# Changing a minibinder against a Yersinia pestis cytochrome b562

The target is probable soluble cytochrome b562 1 from Yersinia pestis.

Target sequence: ASLQDDMNILIANLGIVSSSTDTKVITSSLEKMRNAALDAQKAIPPKLEGKAEDSPEIKDYRHGFDLLIEQIDKTKQWAEEGNIQEVKKSVGEVINIRNTYHSRYR

Starting binder: SEEEQFRKIVAWLMKNVEDPEVDAKLEELLKILPKFPEEMYKMGAFAYLQFRADLKAAGDDPEDRREAKSQARAMVNLMYEHLKAALAKQ

Backbone model:
């Protein structure tokens, strides 16, 4: 999928996670977000075209997705434990990570 | 009906993302969303707030504005699919 498609999937499913109380729905949306983040991590954003794979900019871009995926995994664990309060708190952290790296490399 | 009103607002937003009346249309959407299950109005509020934040961050950059609108459409489309699924379970 394109980087835009992946980011669309991620933000739309975050909206589901933010608003649902059904742990099966939450977990399903988090899986879709995780897959989109992994796919987006492989992409080269337009602003970084031509940069070497080991450049600081590419490493930082991919690190942003590492942080995002890590937070998604924490949120999945909380959803599986039925801890909806931590799931909703975690939505805020996912938004912070997305907004930080989205504004940097979009 | 509220469902039809929802569909009309979404259709308008998809066709008119650059229109100066987008903010008013989003306000209309937020007014009708509380008539649906609580989860639906929370999705609407999320979509509205995130779209506004993304447009502010984009400023005048045309590619960034196009991206923000594409993401807003994705949020609204998924919200609509979720609403349809919820209504089908009744």
């Amino acid at each position: 999928a394109s980087l835009q498609d992946d980011m669309n999937i991620l933000i739309a499913n975050l909206g589901i996670v933010s608003s649902s109380t059904d742990t099966k729905v939450i977990t399903s949306s988090l899986e879709k977000m995780r897959n989109a983040a992994l796919d987006a991590q492989k992409a080269i954003p337009p602003k970084l075209e031509g940069k070497a794979e080991d450049s600081p900019e590419i490493k930082d871009y991919r690190h942003g997705f590492d942080l995002l995926i890590e937070q998604i995994d924490k949120t999945k664990q909380w959803a599986e434990e039925g801890n909806i309060q931590e799931v909703k708190k975690s939505v805020g952290e996912v938004i912070n990570i997305r907004n930080t790296y989205h504004s940097r490399y979009r | 009906s509220e469902e039809e009103q929802f569909r009309k607002i979404v259709a308008w937003l998809m066709k008119n993302v650059e229109d100066p009346e987008v903010d008013a249309k989003l306000e209309e959407l937020l007014k009708i969303l509380p008539k649906f299950p609580e989860e639906m109005y929370k999705m609407g509020a999320f979509a509205y707030l995130q779209f506004r934040a993304d447009l502010k961050a984009a400023g005048d950059d045309p590619e960034d504005r196009r991206e923000a609108k594409s993401q807003a459409r994705a949020m609204v489309n998924l919200m609509y699919e979720h609403l349809k699924a919820a209504l089908a379970k009744q």

Every complex described here is a computed model, and every binding outcome is a prediction rather than a measurement.

## E39H/M43Y

What happens when two helix 3 residues become aromatic? Binder E39 rests against target S19 and S20, and binder M43 against target I16 and S19.

Result: Predicted affinity is about the same, so the starting design remains the running best. Y43 adds contact with target G15 and a hydrogen bond to the A12 backbone, while H39 only grazes the serines. Gain and loss may cancel.

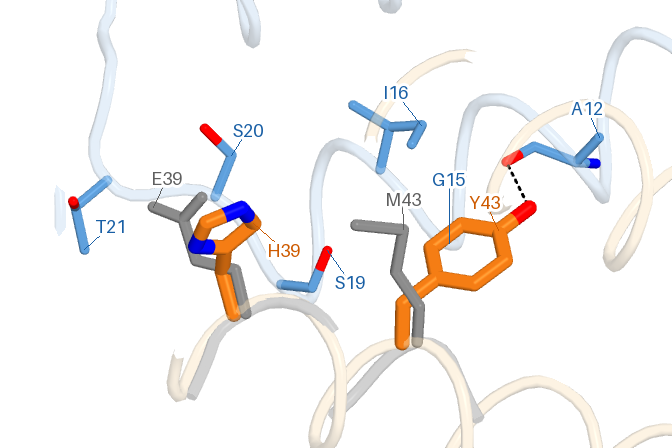
E39H/M43Y near target A12, I16, S19 and S20, with old side chains gray, new ones orange and target residues blue. Here and below, any dashes link polar atoms that lie close in one sampled model; the text counts only contacts that most of the models share.

## S70G/Q71L/M75I

How does a less polar helix 4 fare? Binder S70 hydrogen-bonds to target N8. Binder Q71 touches target N8 and I11 and hydrogen-bonds to R98, while binder M75 covers target I11 and A12.

Result: Predicted affinity falls sharply, and no reliable binding arrangement emerges. Lost hydrogen bonds could be responsible, as could a helix loosened by glycine.

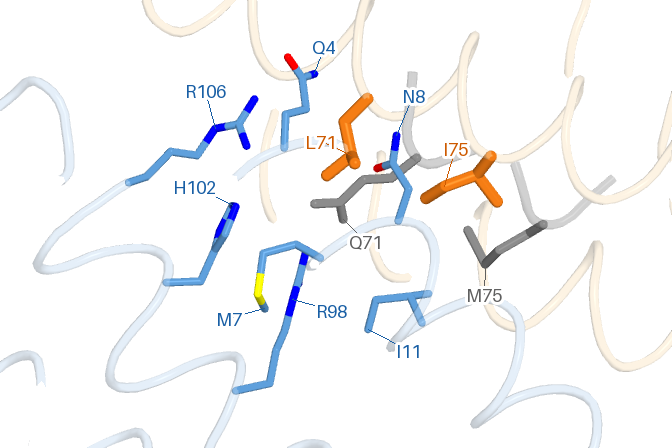
Q71L and M75I near target N8, I11 and R98.

## M43N/A58Y/E67Y

What do an asparagine and two tyrosines bring? Binder M43 meets target I16 and S19, binder A58 has no steady partner, and binder E67 touches target Q4 and hydrogen-bonds to H102.

Result: The variant is predicted to bind much worse. Its placement is uncertain, so contacts cannot tell us which change matters.

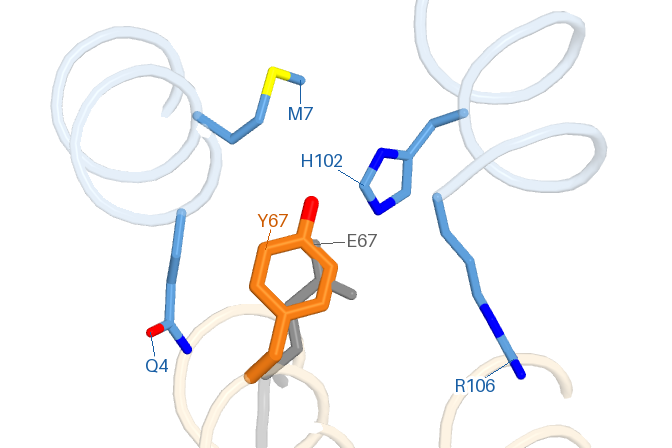
E67Y near target Q4, H102 and R106.

## Q71E

What if binder Q71 takes on a negative charge? This helix 4 glutamine lies against target N8 and I11 and hydrogen-bonds to R98.

Result: Predicted affinity rises, and Q71E joins the running best. E71 keeps the packing, hydrogen-bonds to target Q4 and forms salt bridges with R98 and R106. Target R106 also trades its salt bridge with binder D64 for one with E67. Glutamate has nearly the shape of glutamine, so it probably fits the same space while complementing the positive arginines.

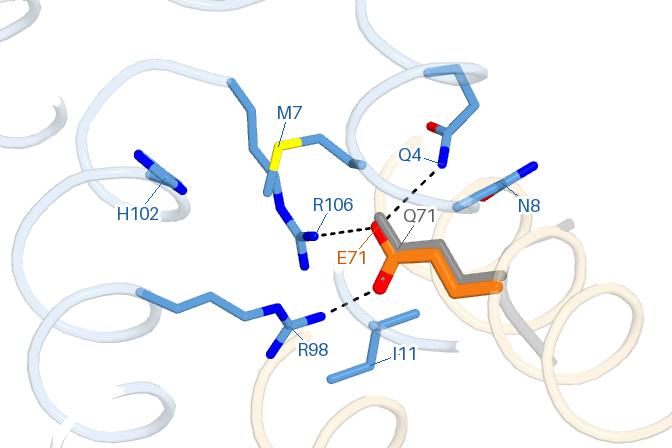
Q71E among target Q4, N8, I11, R98 and R106.

## P34G

Does it matter if rigid proline becomes flexible glycine? Binder P34 sits in helix 2, without steady target contact.

Result: Predicted affinity holds level, and the change is not kept. G34 also stays off the interface, which may explain the tolerance.

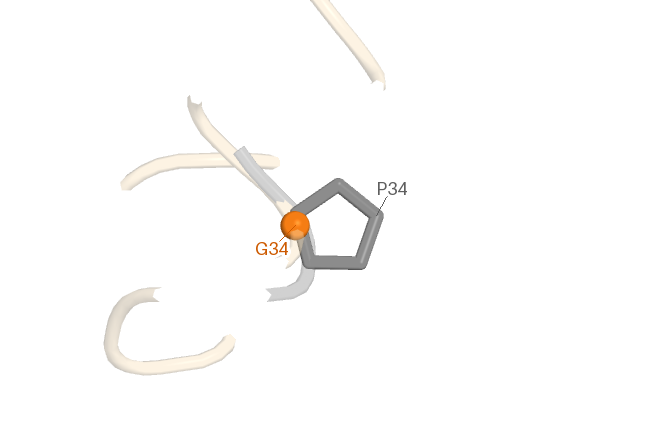
P34G, with no target residue close enough to draw.

## A57Y/Y80F

What comes of adding a tyrosine to helix 3 and removing a hydroxyl from helix 4? Neither binder A57 nor Y80 consistently touches the target.

Result: This pair is predicted to bind about as well as the running best and is set aside. Y57 reaches target S103 and R104 and hydrogen-bonds to the S103 backbone, while F80 makes no steady contact. The added contacts may be worth little, or Y80F may offset them.

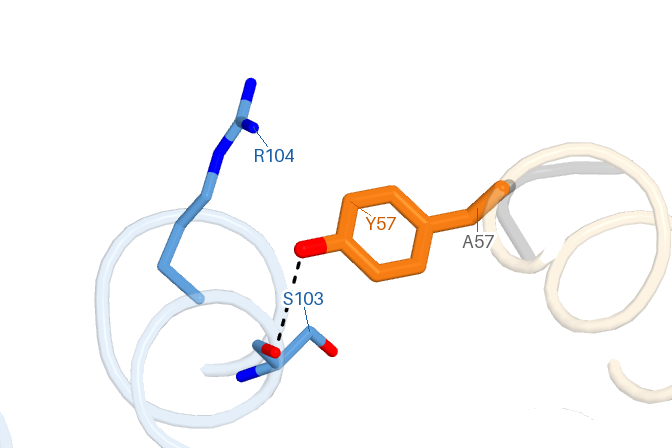
A57Y beside target S103 and R104.

## V10A/K42G

How does the binder respond to two smaller residues? Its V10 lies off the interface in helix 1, and its K42, in helix 3, leans on target S19.

Result: Predicted affinity falls. The G42 backbone hydrogen-bonds to target S19, but binder M43 loses its packing against target I16 and S19, and binder E71 its bridge to target R106. A10 stays off the target, though trimming valine might weaken the binder's internal packing.

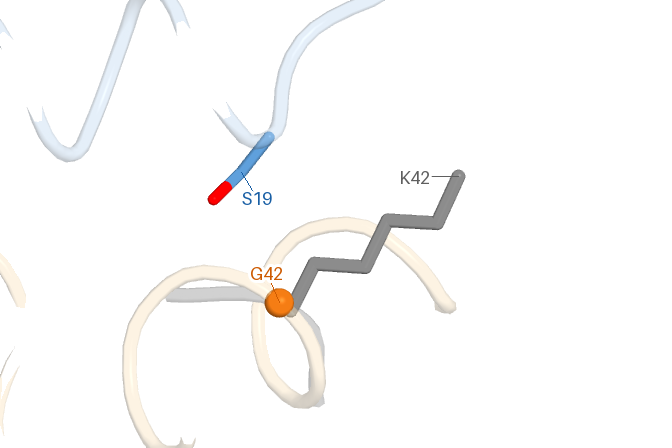
K42G beside target S19.

## E2D

Does shortening an acidic side chain near the N-terminus register? Binder E2, in helix 1, has no steady target partner.

Result: The variant is predicted to bind worse. D2 has no partner either, and the contacts do not explain the decline.

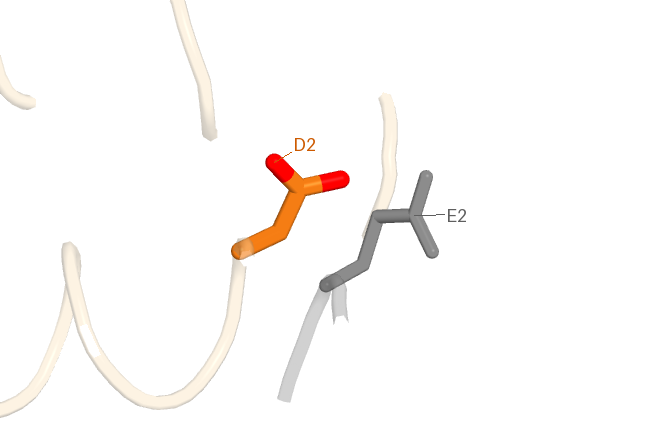
E2D, with no target residue within drawing range.

## F46S/S70N

What follows when a ring gives way to serine, and a serine to asparagine? Binder F46, in helix 3, lies across target I11, L14, G15, S18 and I95. Binder S70 touches target Q4 and hydrogen-bonds to N8.

Result: Predicted affinity drops steeply, with no dependable placement of the binder. Removing a large ring from a mostly hydrophobic patch is the likely cause, although S70N may contribute.

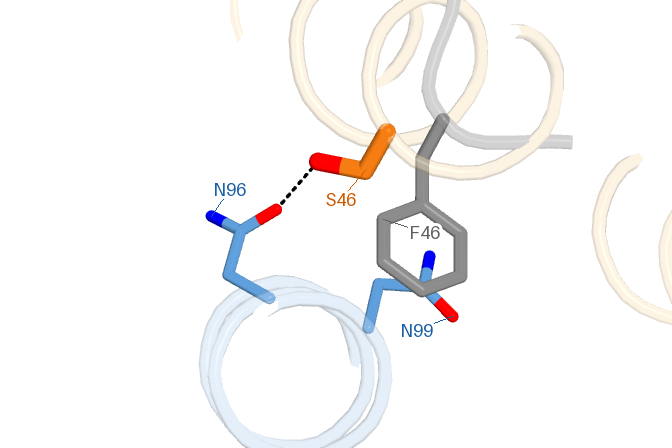
F46S near target N96 and N99, with the old binder laid onto the new pose.

## P37S/A57Y

How does A57Y fare alongside a loop change? Neither binder P37, in the loop before helix 3, nor A57 steadily contacts the target.

Result: The pair is predicted to bind better, and both changes join Q71E in the running best. Y57 rests on target S103 and hydrogen-bonds to its backbone, while S37 stays off the target. A more flexible loop may help the tyrosine settle, but neither change is tested alone.

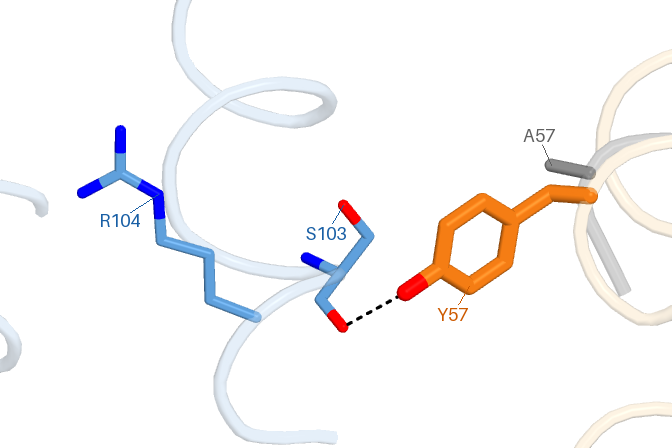
A57Y next to target S103 and R104.

## Q50Y/A74L

What does more bulk do in the middle of the interface? Binder Q50 touches target I11 from helix 3, and binder A74 meets target N8 from helix 4.

Result: Predicted affinity falls a long way, and the modelled complex is uncertain. The larger side chains may crowd a closely fitting surface.

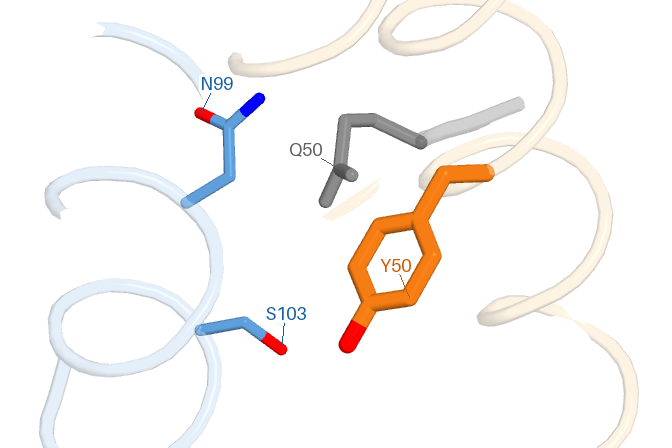
Q50Y near target N99 and S103, with the old binder superimposed on the new pose.

## E39N/L78Q

How do two amides suit these sites? Binder E39 contacts target S19 and S20, while binder L78, in helix 4, covers target A12, N13 and I16.

Result: The variant is predicted to bind far worse. N39 only brushes the serines, Q78 retains just I16, and binder M75 loses target A12. Polar glutamine is probably a poor cover for this nonpolar patch, though E39N may share the blame.

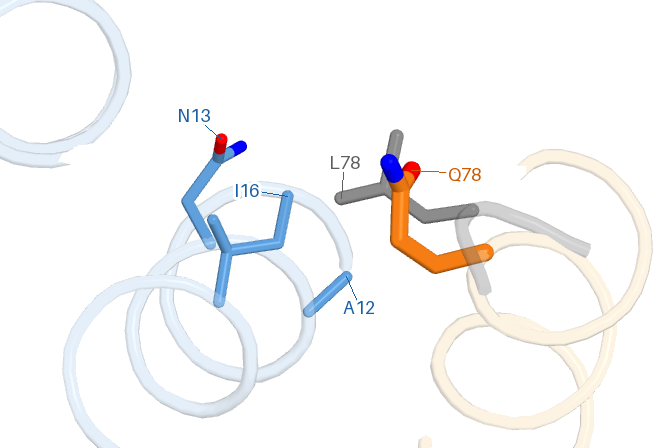
L78Q facing target A12, N13 and I16.

## F6L/K15A/K42G

What does K42G do in different company? Binder K42 touches target S19, while binder F6 and K15 lie off the interface in helix 1.

Result: Predicted affinity rises, and all three changes enter the running best. The G42 backbone hydrogen-bonds to target S19, binder H82 gains contact with target I16, and binder L6 and A15 stay clear. Glycine may allow a closer approach, but it makes the same bond in V10A/K42G, so the accompanying changes or the altered running best probably matter.

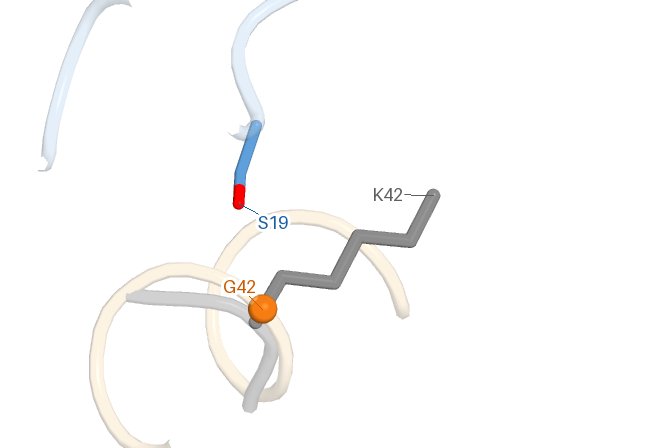
K42G next to target S19.

## E38K/L87I

What follows a charge reversal in helix 3 and a conservative swap in helix 4? Binder E38 and L87 both lack steady target contacts.

Result: There is a large fall in predicted affinity. K38 hydrogen-bonds to target S19 through its backbone and also to T21, while I87 stays clear. However, binder E39 loses its bonds to T21, and G42 its bond to S19. The new contacts may displace a more favorable arrangement.

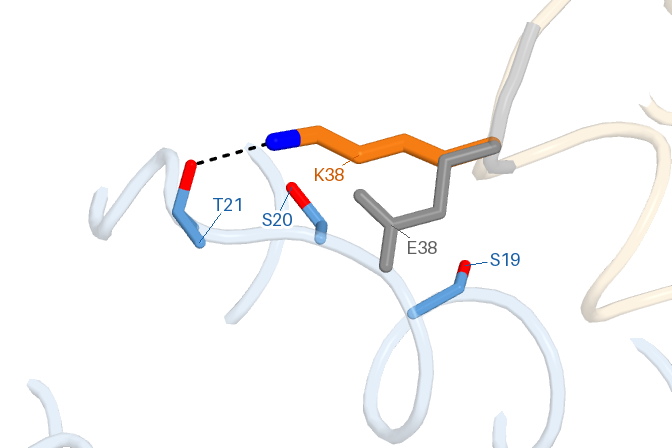
E38K near target S19, S20 and T21, with the old binder laid onto the new pose.

## Y41R

What if a helix 3 tyrosine becomes arginine? Binder Y41 makes no steady contact with the target.

Result: This single change is predicted to make binding much worse, leaving no trustworthy pose. The ring may support the binder's own fold in a way that charged arginine cannot.

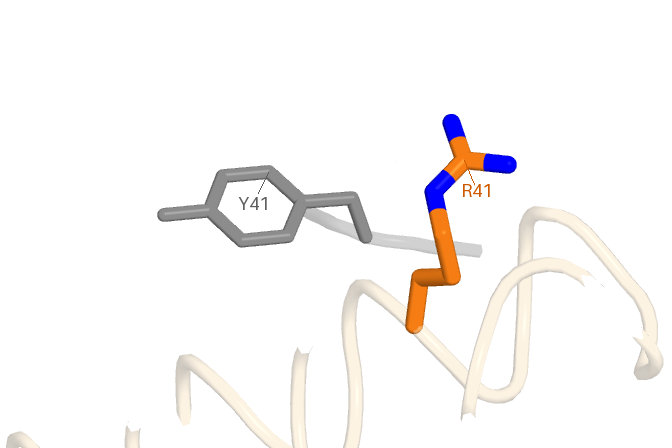
Y41R, with no target residue near enough to show.

## Y57E/E71L

How does relocating a negative charge play out? Binder Y57 rests on target S103. Binder E71 touches target N8 and I11, hydrogen-bonds to Q4 and bridges R98 and R106.

Result: Predicted affinity falls sharply. E57 forms a salt bridge with target R106, while L71 keeps the packing but loses every polar interaction. Together with Q71E, this suggests that the charge is particularly useful at position 71.

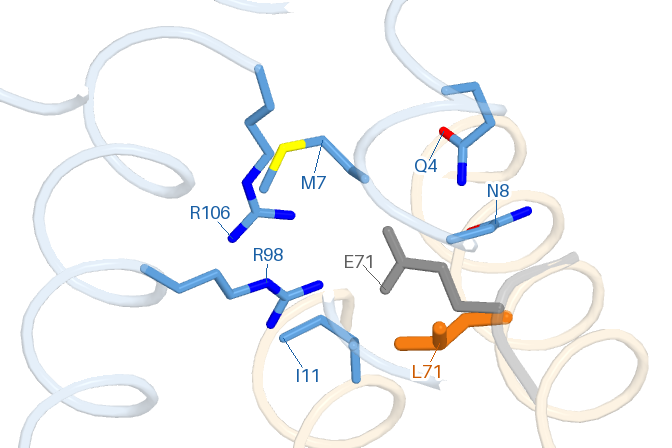
E71L among target Q4, N8, I11, R98 and R106.

## E67T

What does a shorter, neutral residue do at binder position 67? The glutamate touches target Q4 and forms a salt bridge with R106.

Result: The variant is predicted to bind worse. T67 hydrogen-bonds to both partners, but these bonds apparently do not replace the charge pairing.

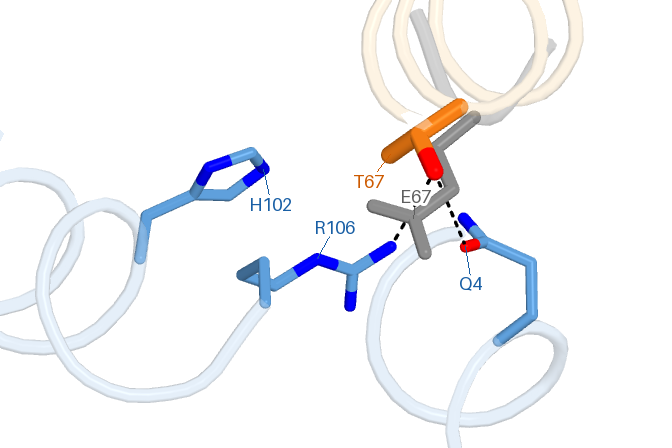
E67T beside target Q4, H102 and R106.

## V10A/F36Y

What happens when helix 1 loses bulk and helix 2 gains a hydroxyl? Neither binder V10 nor F36 has a steady target partner.

Result: Predicted affinity falls greatly, and the binder cannot be placed reliably. Both variants containing V10A lose ground, hinting that valine supports the fold, though neither isolates it.

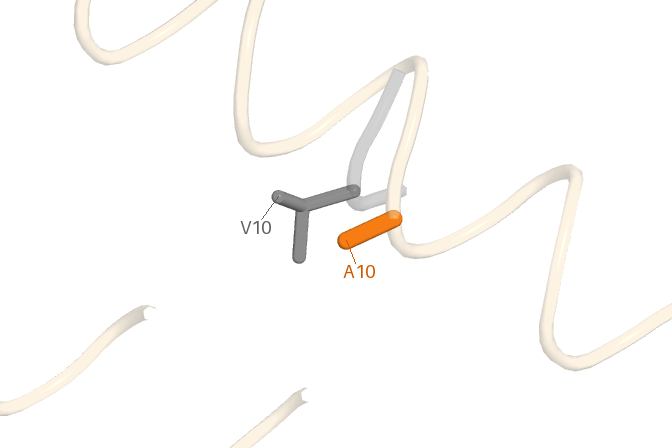
V10A with the old binder laid onto the new pose and no target residue close enough to draw.

## The overall best: F6L/K15A/P37S/K42G/A57Y/Q71E

Final binder: SEEEQLRKIVAWLMANVEDPEVDAKLEELLKILPKFSEEMYGMGAFAYLQFRADLKYAGDDPEDRREAKSEARAMVNLMYEHLKAALAKQ

This design is predicted to bind far better than the start, through a confidently modelled interface on helices 3 and 4.

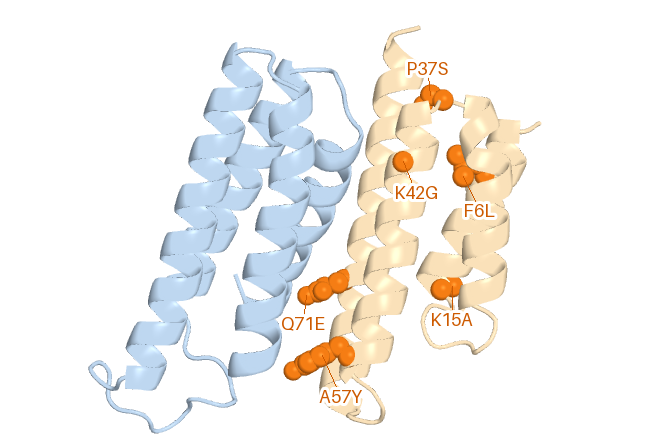
The final complex, with the target pale blue, the binder pale orange and side chains that differ from the start as orange spheres.

## What this target wants from a binder

The predictions favor a hydrophobic center: binder F46 over target I11, L14, G15 and I95, with binder M43, M75 and L78 along target I11, A12 and I16. Beside it they favor acidic residues facing target R98 and R106. Single changes support glutamate at binder positions 67 and 71, and D54 supplies another salt bridge.

At the edges, the best design places binder E39 and G42 against target S19 to T21, and binder Y57 on target S103, though the evidence here comes from combined changes. Small binder residues S70 and A74 sit against target N8.

The predictions argue against polar replacements for binder F46 or L78, added bulk at positions 50 and 74 together, and removing the charge at 67 or 71. They also favor keeping binder Y41, and probably V10, even though neither steadily touches the target.